User: The target is a LuxR family transcriptional regulator from Christensenella.

Target sequence: MDSQKKKELIAGYKERKISGGVYMITNTKTGMRLLAAETNLEGSKNKFDFCIKTNLCSYPKLQEEWKRYGAQAFTFEVLDEIEKKDAQTLSSFQEDLEGLLSLRRAQYPQSSLY

Starting antibody Fv, numbered sequentially along each chain: VH: QVQLQESGAELVRPGASVKLSCKASGYDVDNLLINWVKQRPGQGLEWIGNIYDFRGLTNYNQKFKDKATLTVDKSSNTAYIQLSSPTSEDSAVYYCTRYVRSIYYWGQGTTLTVSA VL: DIQLTQSPALMSASPGEKVTMTCSASSSVNNIYWYQQKPRSSPKPWIYLTSNLASGVPARFSGSGSGTSYSLTISSMEAEDAATYYCQQTLNLPYTFGGGTKLELK

A model of the two together, with the target as the first chain:
Amino acid sequence: MDSQKKKELIAGYKERKISGGVYMITNTKTGMRLLAAETNLEGSKNKFDFCIKTNLCSYPKLQEEWKRYGAQAFTFEVLDEIEKKDAQTLSSFQEDLEGLLSLRRAQYPQSSLY
Amino acid sequence: QVQLQESGAELVRPGASVKLSCKASGYDVDNLLINWVKQRPGQGLEWIGNIYDFRGLTNYNQKFKDKATLTVDKSSNTAYIQLSSPTSEDSAVYYCTRYVRSIYYWGQGTTLTVSA
Amino acid sequence: DIQLTQSPALMSASPGEKVTMTCSASSSVNNIYWYQQKPRSSPKPWIYLTSNLASGVPARFSGSGSGTSYSLTISSMEAEDAATYYCQQTLNLPYTFGGGTKLELK
Repeated sequence: MDSQKKKELIAGYKERKISGGVYMITNTKTGMRLLAAETNLEGSKNKFDFCIKTNLCSYPKLQEEWKRYGAQAFTFEVLDEIEKKDAQTLSSFQEDLEGLLSLRRAQYPQSSLY
Repeated sequence: QVQLQESGAELVRPGASVKLSCKASGYDVDNLLINWVKQRPGQGLEWIGNIYDFRGLTNYNQKFKDKATLTVDKSSNTAYIQLSSPTSEDSAVYYCTRYVRSIYYWGQGTTLTVSA
Repeated sequence: DIQLTQSPALMSASPGEKVTMTCSASSSVNNIYWYQQKPRSSPKPWIYLTSNLASGVPARFSGSGSGTSYSLTISSMEAEDAATYYCQQTLNLPYTFGGGTKLELK
């Protein structure tokens, strides 16, 4: 298998390997933050990128401030990222992610959380 | 303040396993996330992997998956990287970093020299 | 993997000159981190989340960019700014760094 073909196979595995995690969207003008855990971060990243590209916010909690401050006020940050292990059940994976989310939310003032 | 104290410089023979440490202190350590980064002399930075003190969750750069093993001791807030079967290509400075409130803080680095 | 390409690899600037260096990503990223490293020292946080200065970083530094194109700018070069600067992405595993821009005092 040549190196180009090998690189293509690695890219395919990366697409199929679902990483879950905790992400944070920050309104840089107000300091307000949305934290969420998802079993598939790729979808979360794509959703945010689409909102930026179209300037159409599909996050209900962000919509008023999105209109007021614009898409460029918002940033997306991955706080935690975990690949699900083959031997791990989906339920166990979800528990890990919910635990990480809880720890992350505790790091921020509750008044700054959407 | 966020502090990371790494273990001292190491000189090892090829094949002799080595374990480097990174002790975290300052700022709340209940959600410890430690990254490991390799820097060879005159070269750039490579991310090796990271470990969460929460349930010992790990991620590895595929390049280092068979070289590095990451562990953490919750009671001492110390993360470890163990390098298996070291060769001269493993001679480098190894940094640990800690993610706290959007910033990655760096330890002072540990120089590993693998003798020829 | 997301590759970060820094340009130029090496540059010089006289005191007072404006300096701009770039970090290009092979696919869209949401943010870039910048680090300053001097010889025999660890990298130091310099700019986080694209445009925020880390503690103690002089106001002459700024960061900007979006998508695949990011930059670090020094409005007026000072002697102590001579160092190597690295960019980093942490959007996708594995996390990756740029190859560095070495900035020398002319």

Every binding outcome here is judged from the interface of a predicted structure, so structures and outcomes alike are computed rather than measured.

What does heavy T58R with light N30T/L91D do?

Reply: Predicted affinity falls. Heavy position 58 loses its backbone hydrogen bond to target K85. Light T30 trades a hydrogen bond with target D49 for packing on F48 and T75, while light D91 forms a salt bridge with target K45 but stops packing on it and F76. The pose shifts, and no single edit can be blamed. The start remains the reference.

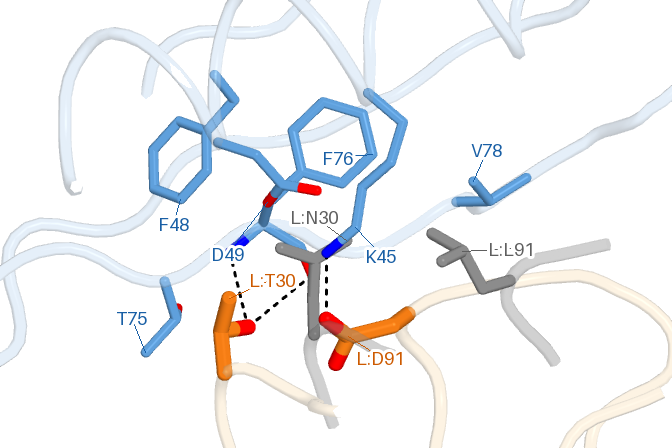
Light N30T/L91D near target K45, F48, D49 and F76, with old side chains gray, new ones orange and target residues blue. These views use one predicted model apiece and draw its polar contacts as dashes; a bond that most other predictions lack is treated as absent in the text.

User: What about heavy R55I with light N31Y/Y95F?

Reply: Predicted affinity falls sharply. Heavy position 55, in CDR-H2, exchanges its salt bridge with target D96 for packing on I82 and L100. Light position 31 loses its hydrogen bond to the target F76 backbone, and light 95 remains marginal. The antibody adopts a different pose, perhaps because those polar anchors are gone, though the edits cannot be separated.

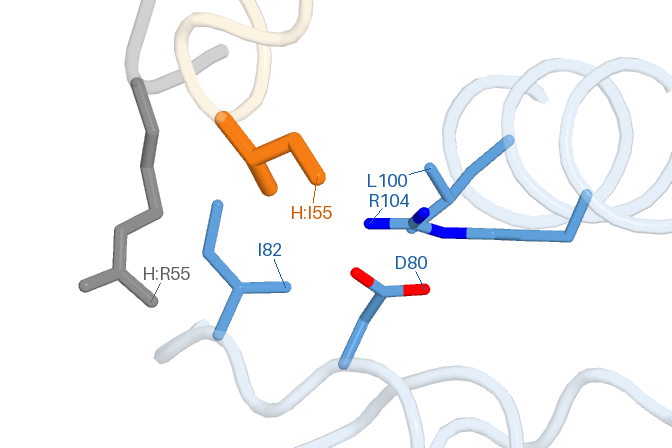
Heavy R55I near target D80, I82, L100 and R104, with the old binder laid onto the new pose.

User: And heavy N31R?

Reply: There is a large fall in predicted affinity. Heavy N31, in CDR-H1, rests against target L103, whereas with arginine the complex cannot be modelled reliably. A long cation may suit this spot beside L103 and R104 poorly, but that is only an inference.

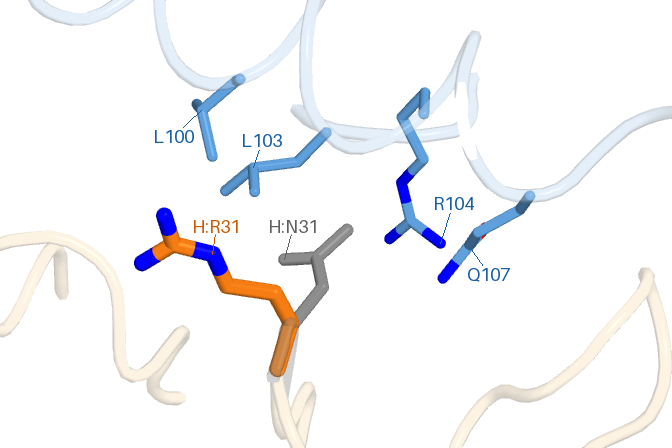
Heavy N31R near target L100, L103, R104 and Q107, with the variant laid onto the earlier design's pose.

User: How does heavy R101G fare?

Reply: Predicted affinity rises, and this design becomes the reference. The CDR-H3 arginine hydrogen-bonds to the target Q107 backbone, while glycine makes no lasting contact. Light L91 and N92 also lose hydrogen bonds to target K45. The contacts do not explain the gain, though shedding bulk or freeing the loop might.

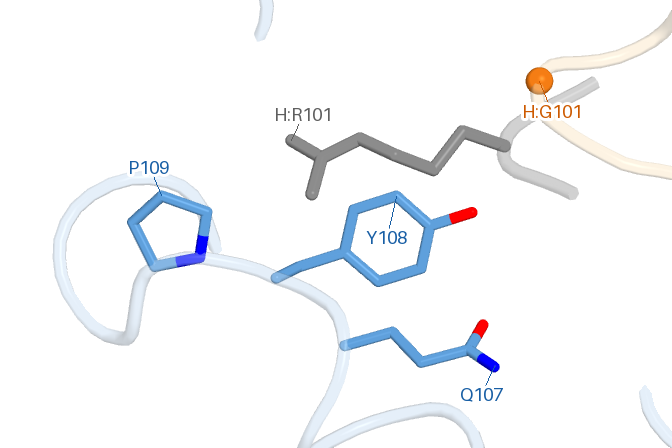
Heavy R101G beside target Q107, Y108 and P109.

User: What happens with heavy L57Y?

Reply: This edit raises predicted affinity and joins R101G in the reference. Tyrosine keeps the leucine's packing on target I82 and D96 and adds hydrogen bonds to Q88 and D96. A ring tipped with a hydroxyl seems to suit this partly oily, partly polar site, even though heavy T58 and N59 lose hydrogen bonds to target K85 and E83.

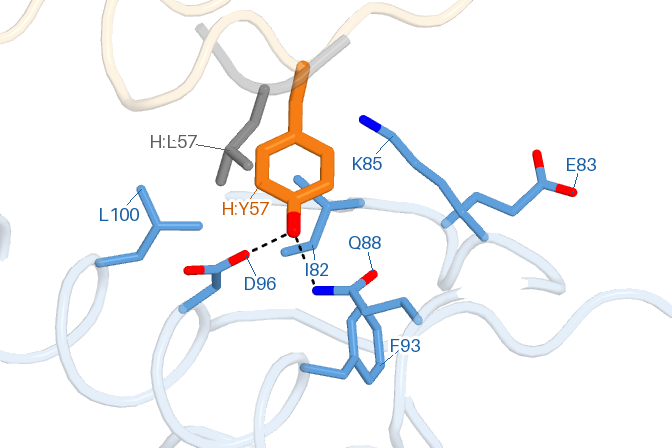
Heavy L57Y among target I82, Q88, F93, D96 and L100.

User: And heavy F54W with light N92E/L93Y?

Reply: The combination lowers predicted affinity. Heavy W54 covers the same target helix residues as phenylalanine: D96, G99, L100 and L103. Light E92 turns a hydrogen bond with target K45 into a salt bridge, and light Y93 still packs on target E81. Hydrogen bonds elsewhere disappear, including that of heavy Y52 to the target E81 backbone, but the responsible edit is unclear.

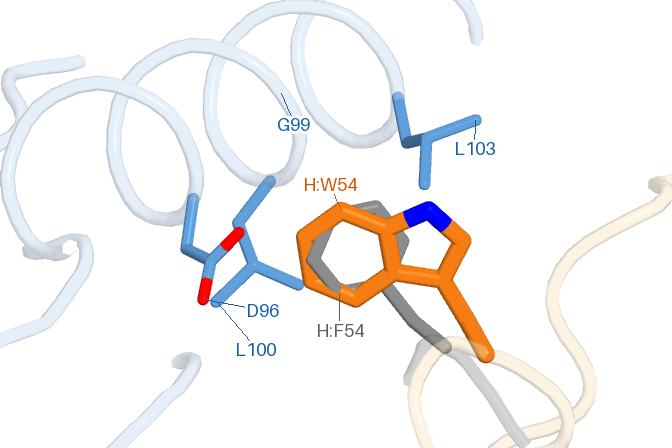
Heavy F54W against target D96, G99, L100 and L103.

User: What does light N92S do?

Reply: Predicted affinity holds about level, so the reference stays. Serine hydrogen-bonds to target K45 as asparagine does, suggesting that either small polar side chain serves at this CDR-L3 position.

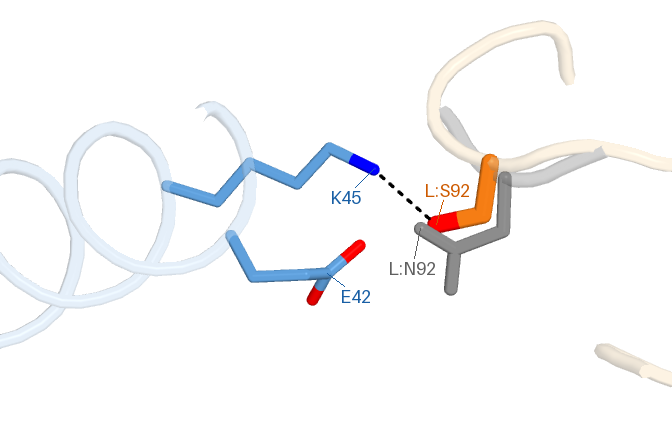
Light N92S near target E42 and K45.

User: And next door, light L91K?

Reply: Predicted affinity drops. Leucine packs on target K45 and F76, and its backbone hydrogen-bonds to K45. Lysine gives these up for a salt bridge with target D49, and the pose shifts, costing heavy Y52 its contacts with target E81 and I82. As in the design containing L91D, a new charge pair seems a poor substitute for the packing.

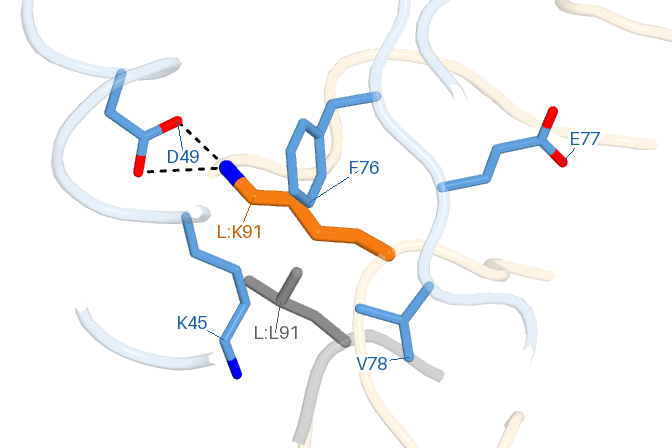
Light L91K near target K45, D49 and F76.

User: How about heavy Y57W?

Reply: Predicted affinity falls steeply. Tryptophan loses the hydrogen bonds to target Q88 and D96 and leaves I82, lying instead along D96, G99, L100 and L103. The larger ring probably cannot fit the tyrosine's site.

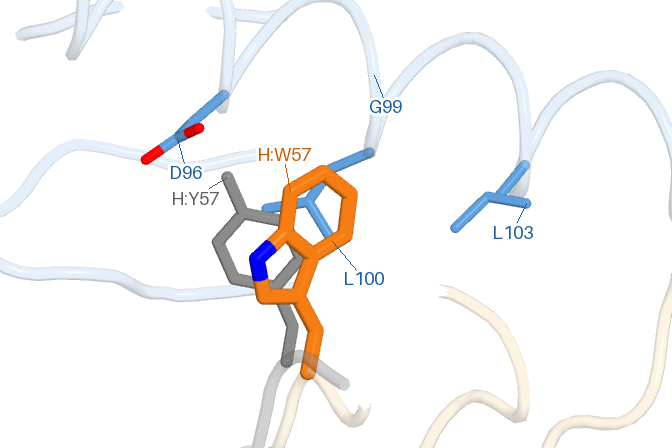
Heavy Y57W by target D96, G99, L100 and L103, with the old binder laid onto the new pose.

User: What comes of light L93A?

Reply: The result is lower predicted affinity. Leucine packs against target E81, which alanine hardly reaches. Light Y95 gains a hydrogen bond to that glutamate, apparently too little to replace the lost packing.

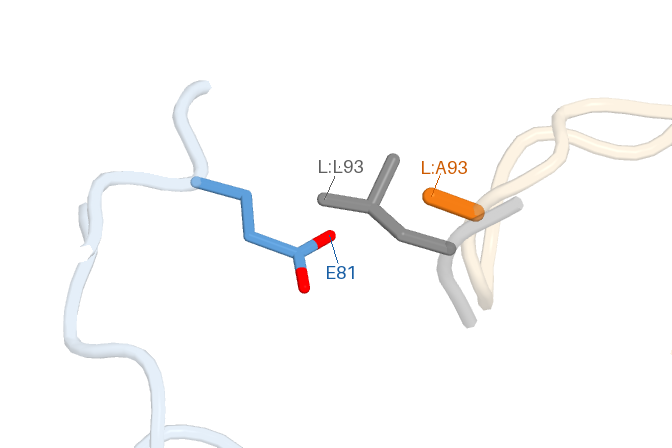
Light L93A beside target E81.

User: And heavy Y57F?

Reply: Predicted affinity falls a long way. Phenylalanine still packs on target I82 and D96 and adds L100, but cannot hydrogen-bond to Q88 or D96. Heavy F54 and R55 also stop packing on target D96. Since only the hydroxyl is removed, tyrosine's advantage probably comes from that group rather than from the ring alone.

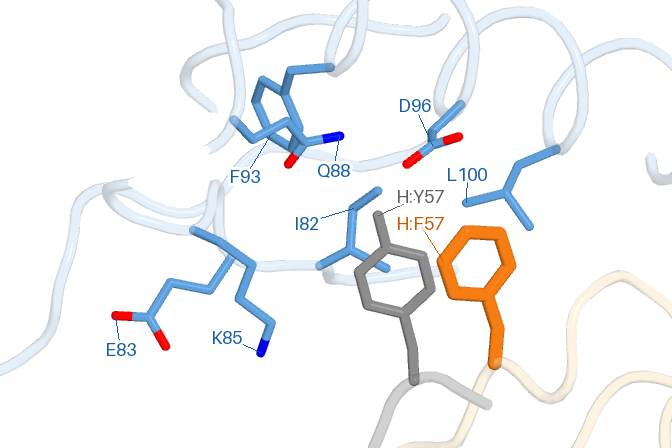
Heavy Y57F among target I82, Q88, F93, D96 and L100.

User: What about heavy N31I/Y99R with light N30M?

Reply: Predicted affinity rises, and all three edits enter the reference. Heavy I31 offers target L103 a nonpolar partner. In CDR-H3, heavy R99 replaces tyrosine's hydrogen bond to target E77 and packing on L79 with a salt bridge to E77 and a hydrogen bond to the V78 backbone. Light M30 extends its packing from target F76 to K45 and F48. Each change is chemically plausible, but none can be credited alone.

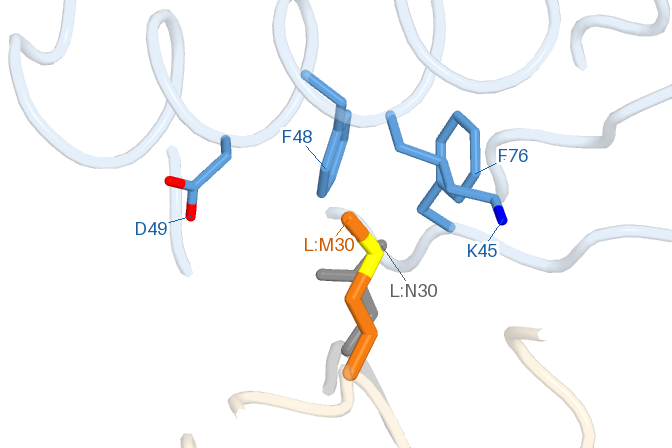
Light N30M against target K45, F48, D49 and F76.

User: How does heavy Y52D fare?

Reply: It brings a steep fall in predicted affinity. Heavy Y52 hydrogen-bonds to target D80 and the E81 backbone while packing on D80, I82 and L100. Aspartate lacks the ring and would face an acidic strand. The antibody takes a different pose, with heavy D52 meeting target R33 and P109, which suggests the tyrosine anchors the reference pose.

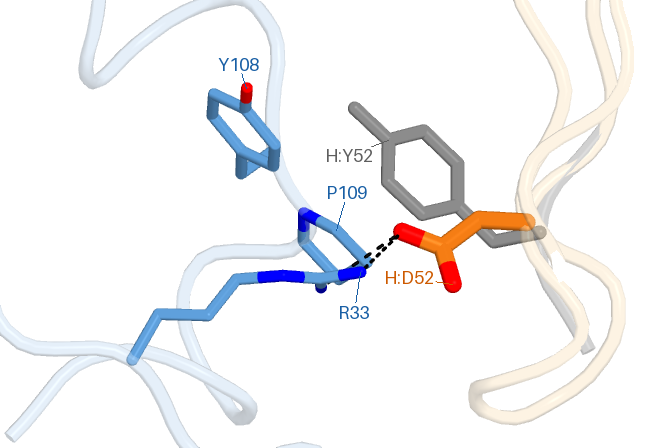
Heavy Y52D near target R33, Y108 and P109, with the old binder laid onto the new pose.

User: And heavy S102G?

Reply: Predicted affinity barely moves, and the edit is not kept. The serine's hydrogen bond to target E77 goes, while heavy I31 gains packing on target L100 and R104. That bond may be dispensable with heavy R99 also engaging the glutamate.

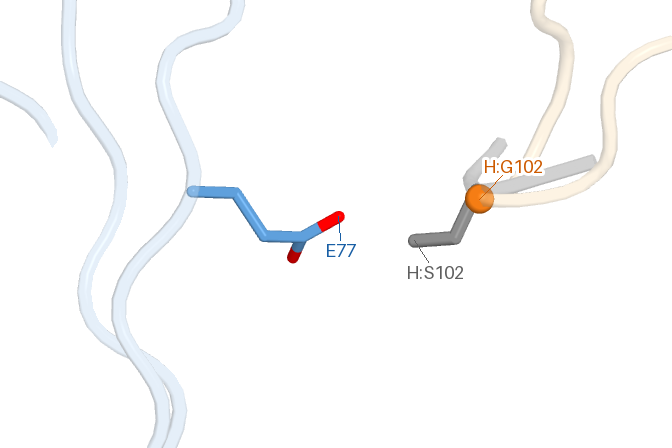
Heavy S102G beside target E77.

User: What does light L91I do?

Reply: It leaves predicted affinity about the same, so leucine stays. Isoleucine preserves both the packing on target K45 and the backbone hydrogen bond to it. Unlike the charged replacements, a similar aliphatic side chain appears to fit.

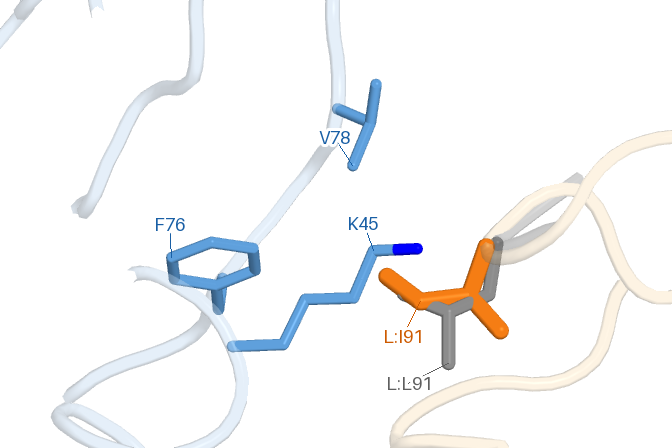
Light L91I near target K45, F76 and V78.

User: How about light L49H?

Reply: Predicted affinity is essentially unchanged, and the reference stands. This CDR-L2 histidine packs on target E77 as leucine does and adds a hydrogen bond to it. Heavy F54 meanwhile loses contact with target G99 and L103, so gains and losses may cancel.

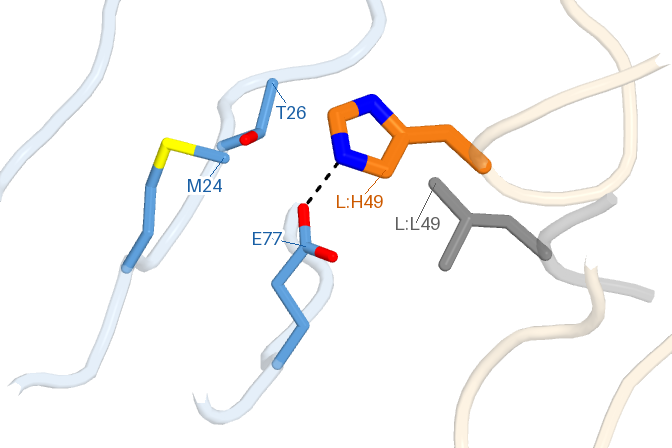
Light L49H near target M24, T26 and E77.

User: And heavy F54H?

Reply: Predicted affinity stays roughly level, and phenylalanine is retained. Histidine keeps the packing on target G99 and L100, loses L103, and swaps packing on D96 for a hydrogen bond to its backbone. The polar contact may offset the smaller ring.

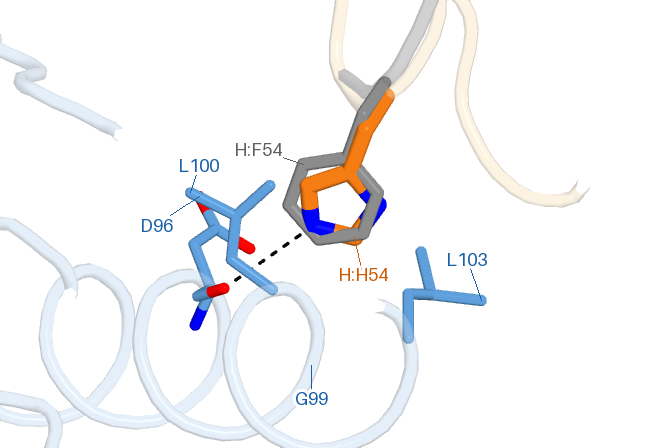
Heavy F54H against target D96, G99, L100 and L103.

User: Which design is best overall?

Reply: It is the one carrying heavy N31I/L57Y/Y99R/R101G and light N30M. Its predicted affinity is far above that of the start, and its interface is modelled with confidence.

Final sequence: VH: QVQLQESGAELVRPGASVKLSCKASGYDVDILLINWVKQRPGQGLEWIGNIYDFRGYTNYNQKFKDKATLTVDKSSNTAYIQLSSPTSEDSAVYYCTRRVGSIYYWGQGTTLTVSA VL: DIQLTQSPALMSASPGEKVTMTCSASSSVMNIYWYQQKPRSSPKPWIYLTSNLASGVPARFSGSGSGTSYSLTISSMEAEDAATYYCQQTLNLPYTFGGGTKLELK

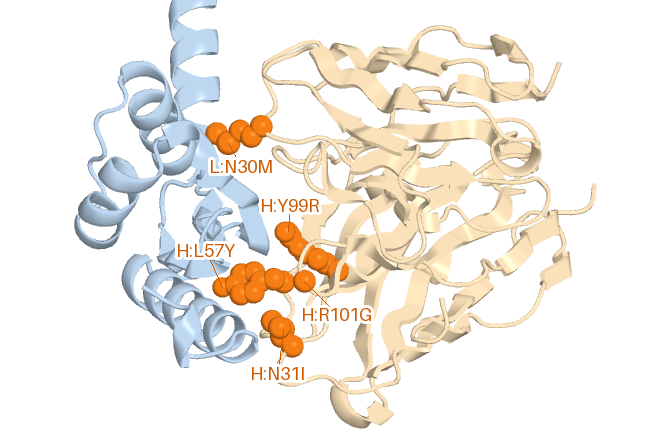
The whole final complex, with the target pale blue, the binder pale orange and side chains that differ from the start as orange spheres.

User: What does this target want from a binder?

Reply: The predictions favor a CDR-H2 that combines packing with well-placed hydrogen bonds. That means tyrosine at heavy 52 against target D80, E81, I82 and L100, and tyrosine at heavy 57 reaching target Q88 and D96. Beside them, heavy 54 takes phenylalanine or histidine, and heavy R55 pairs with target D96.

Glycine is favored over arginine at heavy 101. Heavy I31 on target L103, heavy R99 at target E77 and light M30 on target F48 and F76 are supported as a set. In CDR-L3, the predictions favor leucine or isoleucine at light 91 and asparagine or serine at light 92, both facing target K45, with leucine at light 93 on target E81.

They weigh against arginine at heavy 31, aspartate at heavy 52, phenylalanine or tryptophan at heavy 57, lysine at light 91 and alanine at light 93. Above all, they discourage trading established packing for a new salt bridge, which here tends to come with a moved pose and lower predicted affinity.